Nanobody design against Hyphomicrobiales DNA primase

The target is DNA primase from Hyphomicrobiales, possibly a single domain of it.

Target sequence: MTAPRRIAFQRIAEAAIQHADAIVTRWLPGGKREGSEWCALNPMRADGRKGSFKVNLKSGKWGDFATGDRGGDLIALAAYLHRLDQGEAAKKLADMLGIDAYE

Starting nanobody, numbered sequentially along the chain: QVQLQESGGGLVQPGGSLRLSCAASGFTVDDYFMSWVRQAPGEGREWVSSITPGSDNTYYADSVKGRFTIARDNVKNTLYLLMDSLKSDDTAVYYCARLDFGPLRDGRNYWGQGTQVTVSS

Co-folded model of the target and the binder:
Amino acid sequence: MTAPRRIAFQRIAEAAIQHADAIVTRWLPGGKREGSEWCALNPMRADGRKGSFKVNLKSGKWGDFATGDRGGDLIALAAYLHRLDQGEAAKKLADMLGIDAYE
Amino acid sequence: QVQLQESGGGLVQPGGSLRLSCAASGFTVDDYFMSWVRQAPGEGREWVSSITPGSDNTYYADSVKGRFTIARDNVKNTLYLLMDSLKSDDTAVYYCARLDFGPLRDGRNYWGQGTQVTVSS
Repeated sequence: MTAPRRIAFQRIAEAAIQHADAIVTRWLPGGKREGSEWCALNPMRADGRKGSFKVNLKSGKWGDFATGDRGGDLIALAAYLHRLDQGEAAKKLADMLGIDAYE
Repeated sequence: QVQLQESGGGLVQPGGSLRLSCAASGFTVDDYFMSWVRQAPGEGREWVSSITPGSDNTYYADSVKGRFTIARDNVKNTLYLLMDSLKSDDTAVYYCARLDFGPLRDGRNYWGQGTQVTVSS
């Protein structure tokens, strides 16, 4: 018996943010912590200057002020960094966190 | 041959305590992100706690914060979950896991077989 299952975006994003510093520092190595933010080079482009890409470790909001790319949570960050759509990024992130991806 | 084997589960009254153990072989637990994940009957998996390589940081789900403590013993190559003030909502199978927190690639996660914790009056 299967209705279409909905991806548990909120639950996944909340689980991810509980590990924000561990996740973000591994995804964006070589950065610096500045207050609540991780500041790093943007690996998706030839970024020659540190600090153009920032991830807020409390909220998961992120952006590259040089390009205007931005997102509201670590699911969106995963989608951006790994060139995935939101649903696939959420499912892979849930697998990384050891939780179910569906409601 | 990475292997994880949990033990220490059982039946306990509300307010009671248990210590779960996870004996690891095939790798050094201190070198990896290690986690506890639980699954109640008919529900999905719920992350419980994690500890970083080198034990620099520990993380807890809000539902267990202040009651559970994750730790490891590097001499015995064993991960622990110390559970205090247990509630009926803590009833679940508890799994020890080595979860790959690297970039979302073809990393491998490793899971134990689980140990049952039942909190019942």

All structures and binding outcomes here are computer predictions, not measurements.

The first candidate, Phe33Thr + Phe101Gly + Leu104Ile, takes the starting nanobody as its reference. Phe33 in CDR1 lies against target His19, Ala22 and Arg26. In CDR3, Phe101 covers target His19, Ile23, Met96 and Leu97, while Leu104 sits among Trp27, His82, Lys92 and Met96, with a backbone hydrogen bond to His82. The replacements are predicted to destabilize the complex severely. No reliable binding geometry emerges, plausibly because losing both aromatic rings removes much of the nonpolar contact surface.

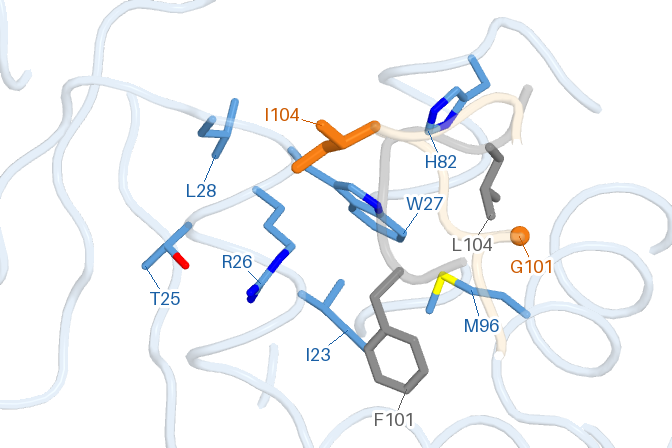
Leu104Ile and Phe101Gly are overlaid on the reference pose near target Ile23, Trp27, His82 and Met96, with old side chains gray, new ones orange and target residues blue. Here and below, any dashes link polar atoms that lie close in one sampled model; only those that persist from model to model count as bonds in the text.

Gly54Ser + Leu99Phe + Pro103Asn changes a glycine with no steady contact, a leucine resting on target Leu97 and Gly98, and a proline that grazes Arg26, Trp27 and His82. Predicted binding is about the same, and the reference stays. Phe99 additionally reaches target Met96 and Phe101 picks up Ala22, while Asn103 has no lasting partner. The extra packing brings no evident net benefit.

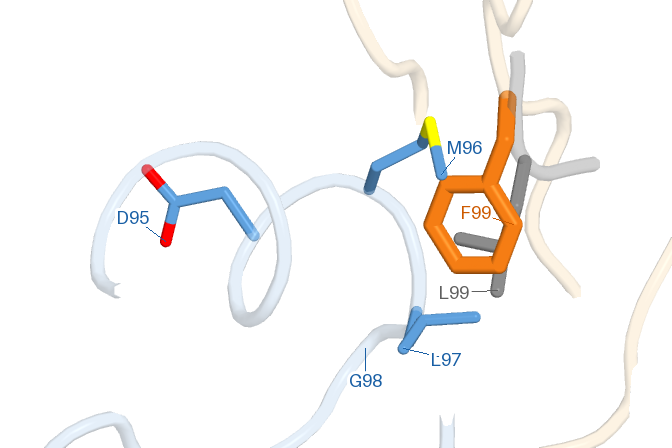
Leu99Phe is shown with target Met96, Leu97 and Gly98.

In Asn57Arg + Pro103Asp + Asp106Arg, the old residues touch little: Asn57 in CDR2 brushes target Asp21, Pro103 skims Arg26, Trp27 and His82, and Asp106 has no stable contact. This candidate comes out ahead in the prediction and becomes the reference. Arg57 forms a salt bridge with Asp21, despite the like charge of target Arg33 nearby. Leu104 gains target Leu93, while Leu99 loses Gly98 and Gly102 loses its backbone hydrogen bond to Trp27. Since Asp103 and Arg106 do not engage the target, the salt bridge is the likeliest explanation, though it is not tested alone.

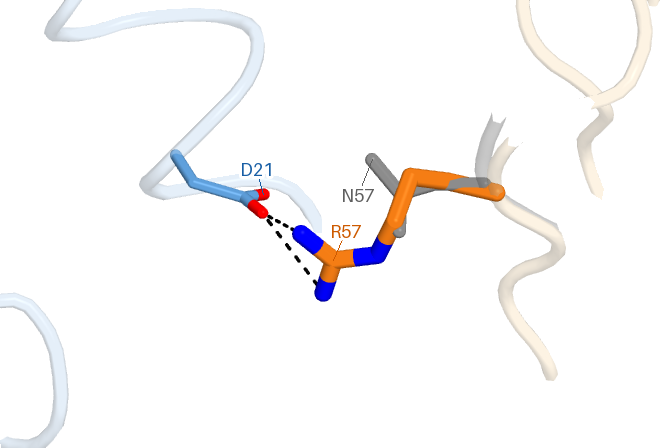
Asn57Arg is shown with target Asp21.

Gly102Tyr puts a large ring at a CDR3 position that now only grazes target Arg26. The predicted effect is strongly negative. The nanobody cannot be placed with confidence, suggesting that the loop needs glycine's small size or its unusual range of backbone angles.

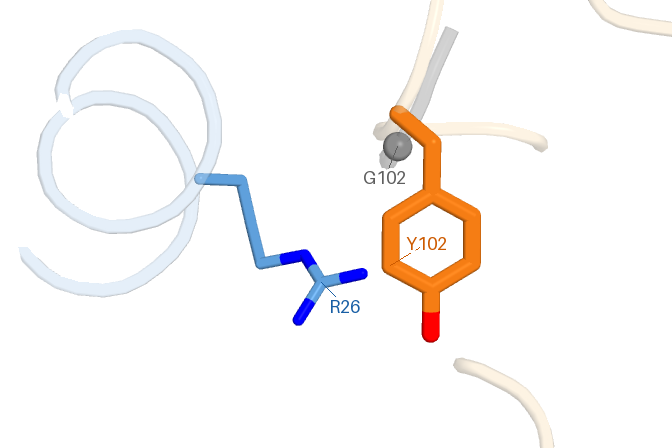
Gly102Tyr appears beside target Arg26.

Arg57Tyr + Phe101Asp + Leu104Met replaces the salt bridge partner of target Asp21, the ring lying on His19, Ile23, Arg26, Met96 and Leu97, and the leucine among Trp27, His82, Lys92, Leu93 and Met96. Predicted binding is much weaker, with no dependable pose. Burying a carboxylate against largely nonpolar residues is probably costly, but the other replacements may contribute.

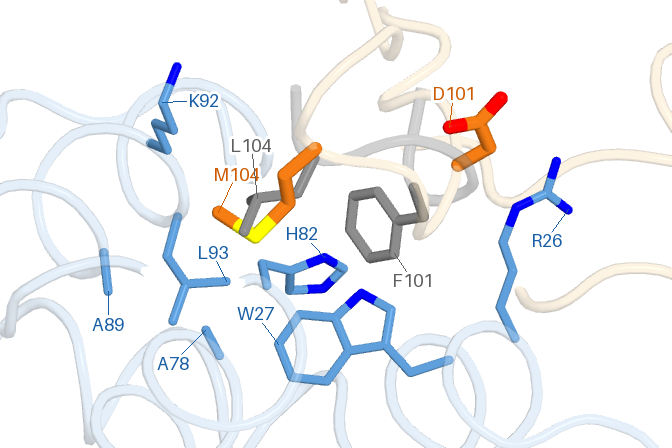
Leu104Met and Phe101Asp are shown with target Arg26, Trp27, His82, Lys92 and Leu93.

Ser50Thr adds a methyl group to a CDR2 residue that hydrogen bonds to target His19. It is computed to be favorable and is carried forward. Thr50 keeps the bond and also presses against the histidine. Meanwhile, binder Phe33 trades contact with His19 for Arg26, and framework Arg45 loses target Ile99. Threonine likely helps by adding packing while preserving the hydroxyl.

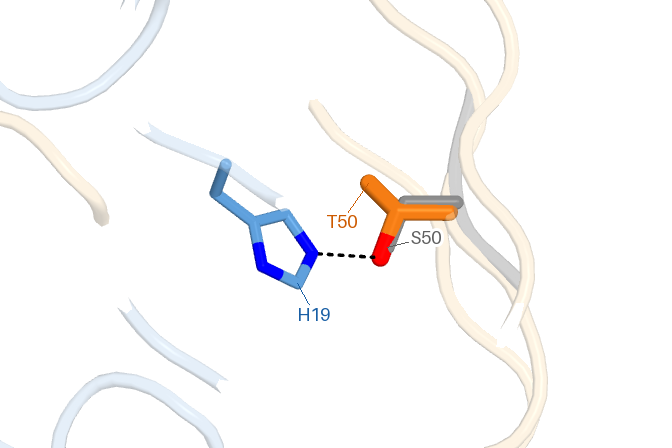
Ser50Thr is shown with target His19.

Leu99Phe, this time alone, enlarges a CDR3 side chain that currently touches target Leu97. The candidate comes out behind in the prediction. The ring reaches Gly98 as well as Leu97, and Phe101 gains a backbone hydrogen bond to target Trp27, so the contacts do not explain the decline.

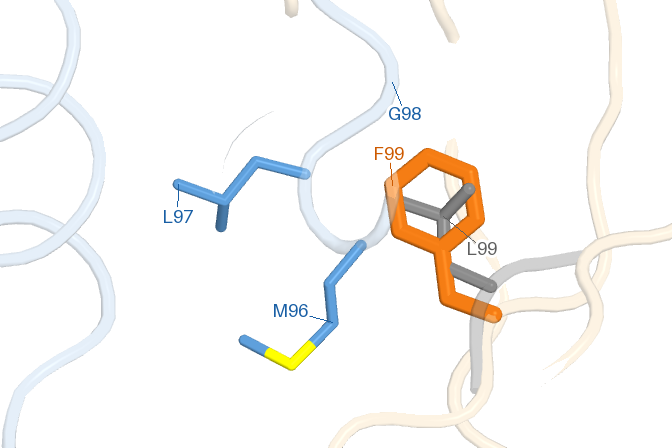
Leu99Phe appears beside target Met96, Leu97 and Gly98.

Tyr59Ser shortens a CDR2 residue that lies across target Gln18, His19 and Asp21 and hydrogen bonds to Asp21. The replacement is predicted to destabilize the complex. Serine makes only glancing contact with Gln18 and His19. The ring apparently both supplies packing surface and holds the hydroxyl within reach of Asp21.

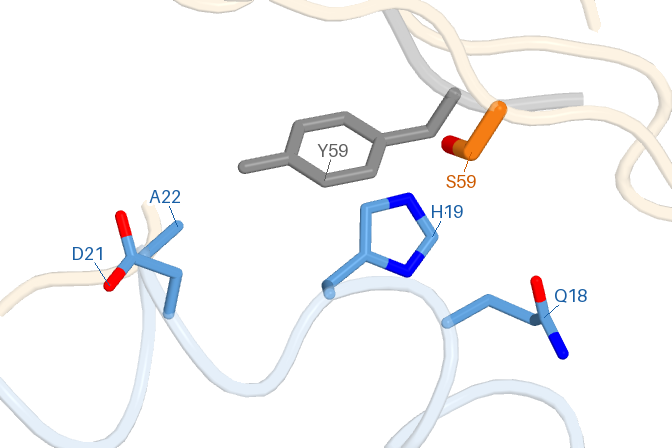
Tyr59Ser is shown with target Gln18, His19, Asp21 and Ala22.

Thr52Ala + Asp103Pro + Gly107Ser alters loop residues that have no persistent contact with the target. The predicted effect is roughly neutral, leaving the reference unchanged. Binder Arg57 is no longer close to target Arg33, but none of the new residues engages the target, which fits the lack of change.

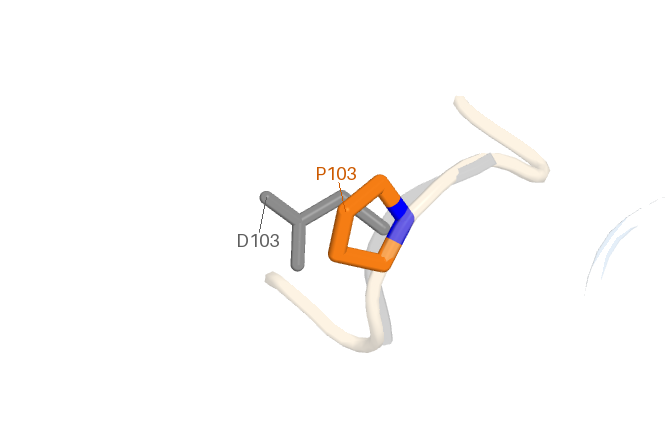
Asp103Pro is shown with no target residue close enough to draw.

Thr52Ala + Leu99Phe + Asp103Pro recombines earlier replacements. Of the old residues, only Leu99 steadily touches the target, at Leu97. The combination is predicted to stabilize the complex and becomes the reference. Phe99 covers target Leu97 and Gly98, Pro103 brushes Trp27 and His82, and Ala52 has no steady partner. Backbone hydrogen bonds return from Gly102 to target Trp27 and from Leu104 to His82, and Arg57 again avoids target Arg33. Phe99 is unfavorable alone, and the other two replacements are neutral alongside Gly107Ser, so the gain seems to depend on the combination. Proline may hold CDR3 in a shape that accommodates the larger ring.

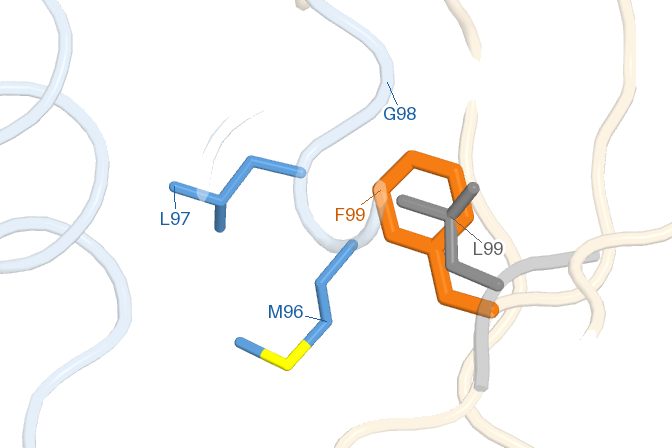
Leu99Phe is drawn with target Met96, Leu97 and Gly98.

Tyr59Leu + Phe99Leu + Gly102Ile changes the tyrosine on target His19 and Asp21, the ring on Leu97 and Gly98, and the glycine bonded to Trp27. It is computed to be highly unfavorable, and no trustworthy arrangement results. Gly102Tyr makes the bulk at position 102 a likely cause, perhaps compounded by losing Tyr59.

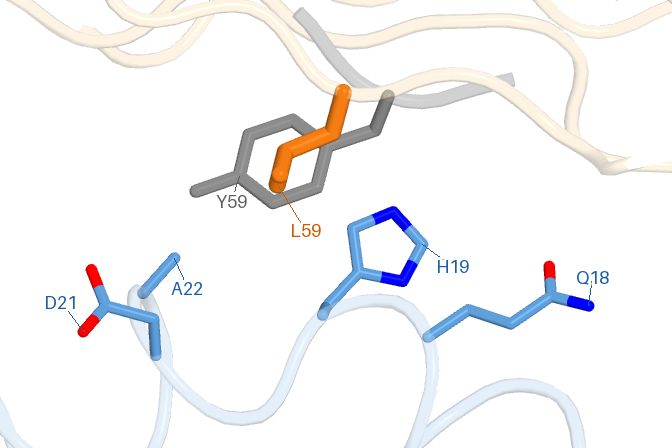
Tyr59Leu is shown with target Gln18, His19, Asp21 and Ala22.

Asp31Asn removes a charge from a CDR1 residue with no stable target contact. The candidate comes out about level in the prediction and is not kept. Asparagine finds no partner either, so this charge probably matters little to the interface.

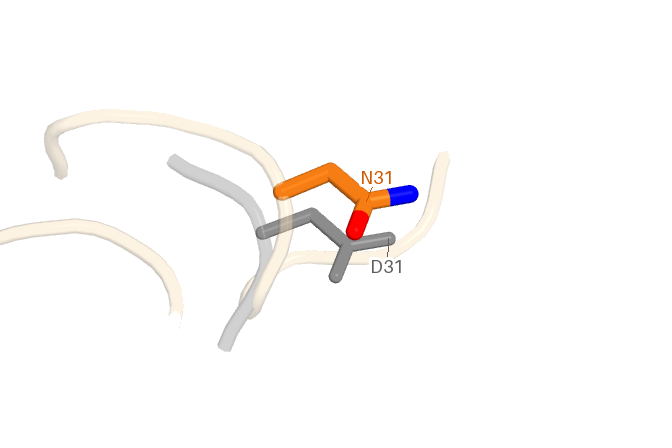
Asp31Asn appears with no target residue near enough to draw.

Asp31Asn + Phe33Leu + Thr50Ser repeats that replacement while shrinking Phe33, which rests on target Ala22 and Arg26, and Thr50, which bonds to and lies against His19. Predicted binding is far weaker. Leu33 scarcely reaches Ala22, Ser50 retains only the hydrogen bond, and the CDR3 backbone bonds to target Trp27 and His82 disappear. Because Asp31Asn is neutral alone, reduced packing at positions 33 and 50 is the probable cause.

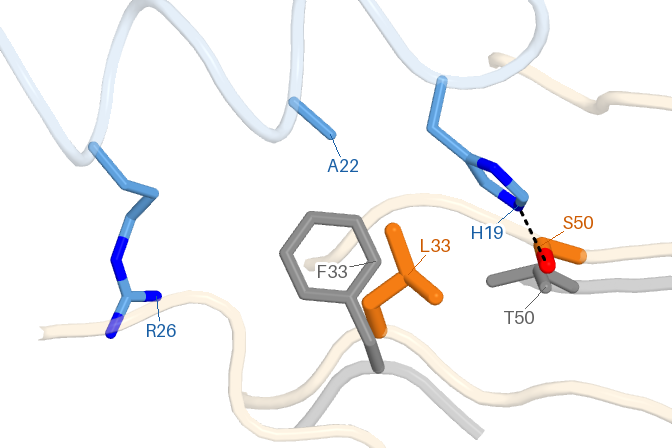
Phe33Leu and Thr50Ser are shown with target His19, Ala22 and Arg26.

Phe33Tyr + Pro103Arg + Leu104Ile modifies the ring on target Ala22 and Arg26, the proline skimming Trp27 and His82, and the leucine among Trp27, His82, Lys92, Leu93 and Met96. It comes out far behind in the prediction. Tyr33 loses Arg26, Ile104 loses Met96 and the backbone bond to His82, and Arg103 makes no steady contact. Gly102 also loses its bond to Trp27. Even similar side chains may fit poorly here, although removing the proline could also unsettle the loop.

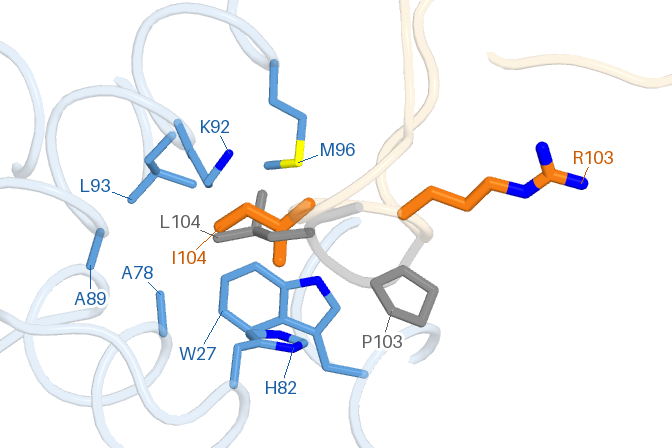
Leu104Ile and Pro103Arg are shown with target Trp27, His82, Lys92, Leu93 and Met96.

Phe33Ile + Arg57Asn + Pro103Ser replaces the same ring and proline, along with the arginine paired with target Asp21. The predicted effect is large and negative. Without a credible pose the cause is uncertain, but aromatic packing, the salt bridge and loop rigidity may all suffer.

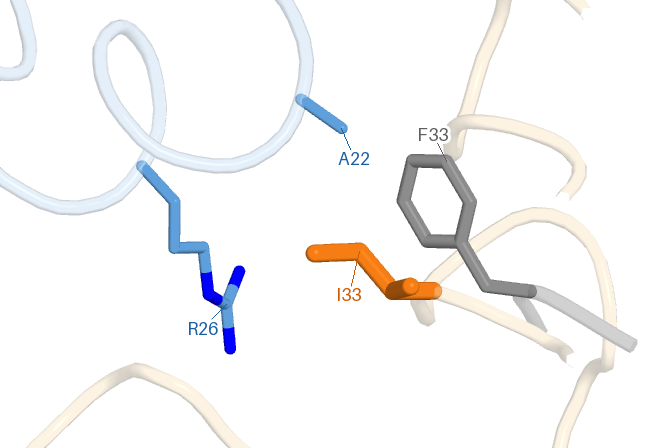
Phe33Ile appears beside target Ala22 and Arg26.

In Gly102Ile + Leu104Thr + Asn109Leu, the old glycine bonds to target Trp27, the leucine occupies the patch around His82 and Met96, and the asparagine hydrogen bonds to the backbone of Asp95 and Met96. These replacements are predicted to destabilize the complex greatly, leaving no well-defined placement. Isoleucine may crowd the loop, threonine offers less nonpolar surface, and a leucine side chain cannot hydrogen bond. Their separate effects are unknown.

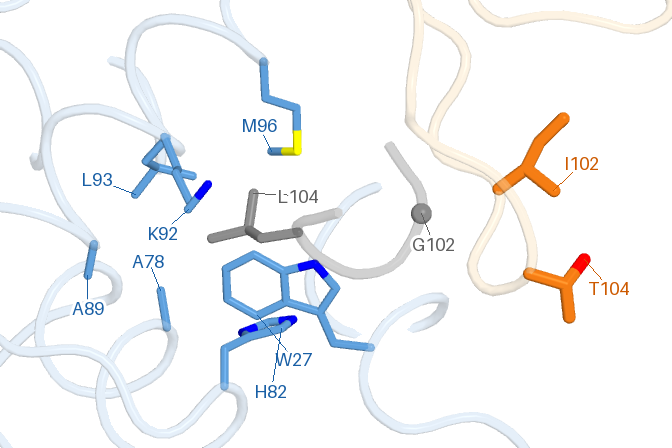
Leu104Thr and Gly102Ile are overlaid on the reference pose near target Trp27, His82, Lys92, Leu93 and Met96.

The best design overall carries Ser50Thr + Thr52Ala + Asn57Arg + Leu99Phe + Asp106Arg, with the original proline restored at position 103. Its predicted binding is much stronger than that of the starting nanobody, and its interface is modelled with confidence.

Final sequence: QVQLQESGGGLVQPGGSLRLSCAASGFTVDDYFMSWVRQAPGEGREWVSTIAPGSDRTYYADSVKGRFTIARDNVKNTLYLLMDSLKSDDTAVYYCARFDFGPLRRGRNYWGQGTQVTVSS

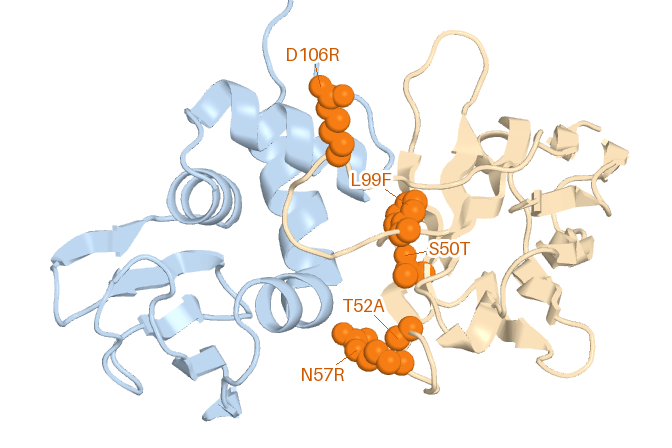
The whole final complex is shown with the target pale blue, the binder pale orange and side chains that differ from the start as orange spheres.

Along the target helix from Gln18 to Trp27, the predictions favor aromatic packing combined with well-placed polar groups. Binder Phe33 covers Ala22 and Arg26, framework Trp47 covers Gln18 and His19, and Thr50 offers His19 both a hydroxyl and a methyl. Target Asp21 takes a hydrogen bond from Tyr59 and a salt bridge from Arg57.

Around target His82 and from Lys92 to Gly98, they favor the nonpolar binder residues Phe101 and Leu104, with Asn109 bonding to the target backbone and framework Trp111 resting on Gly98. This rests on contacts and grouped replacements, and neither tryptophan is varied. Binder position 102 is best left as glycine, and Phe99 is favored only in combination with Ala52 and Pro103. The predictions argue against bulk at 102, a short side chain at 59, and combinations that replace Phe33, Phe101 or Leu104, even with close relatives at 33 and 104.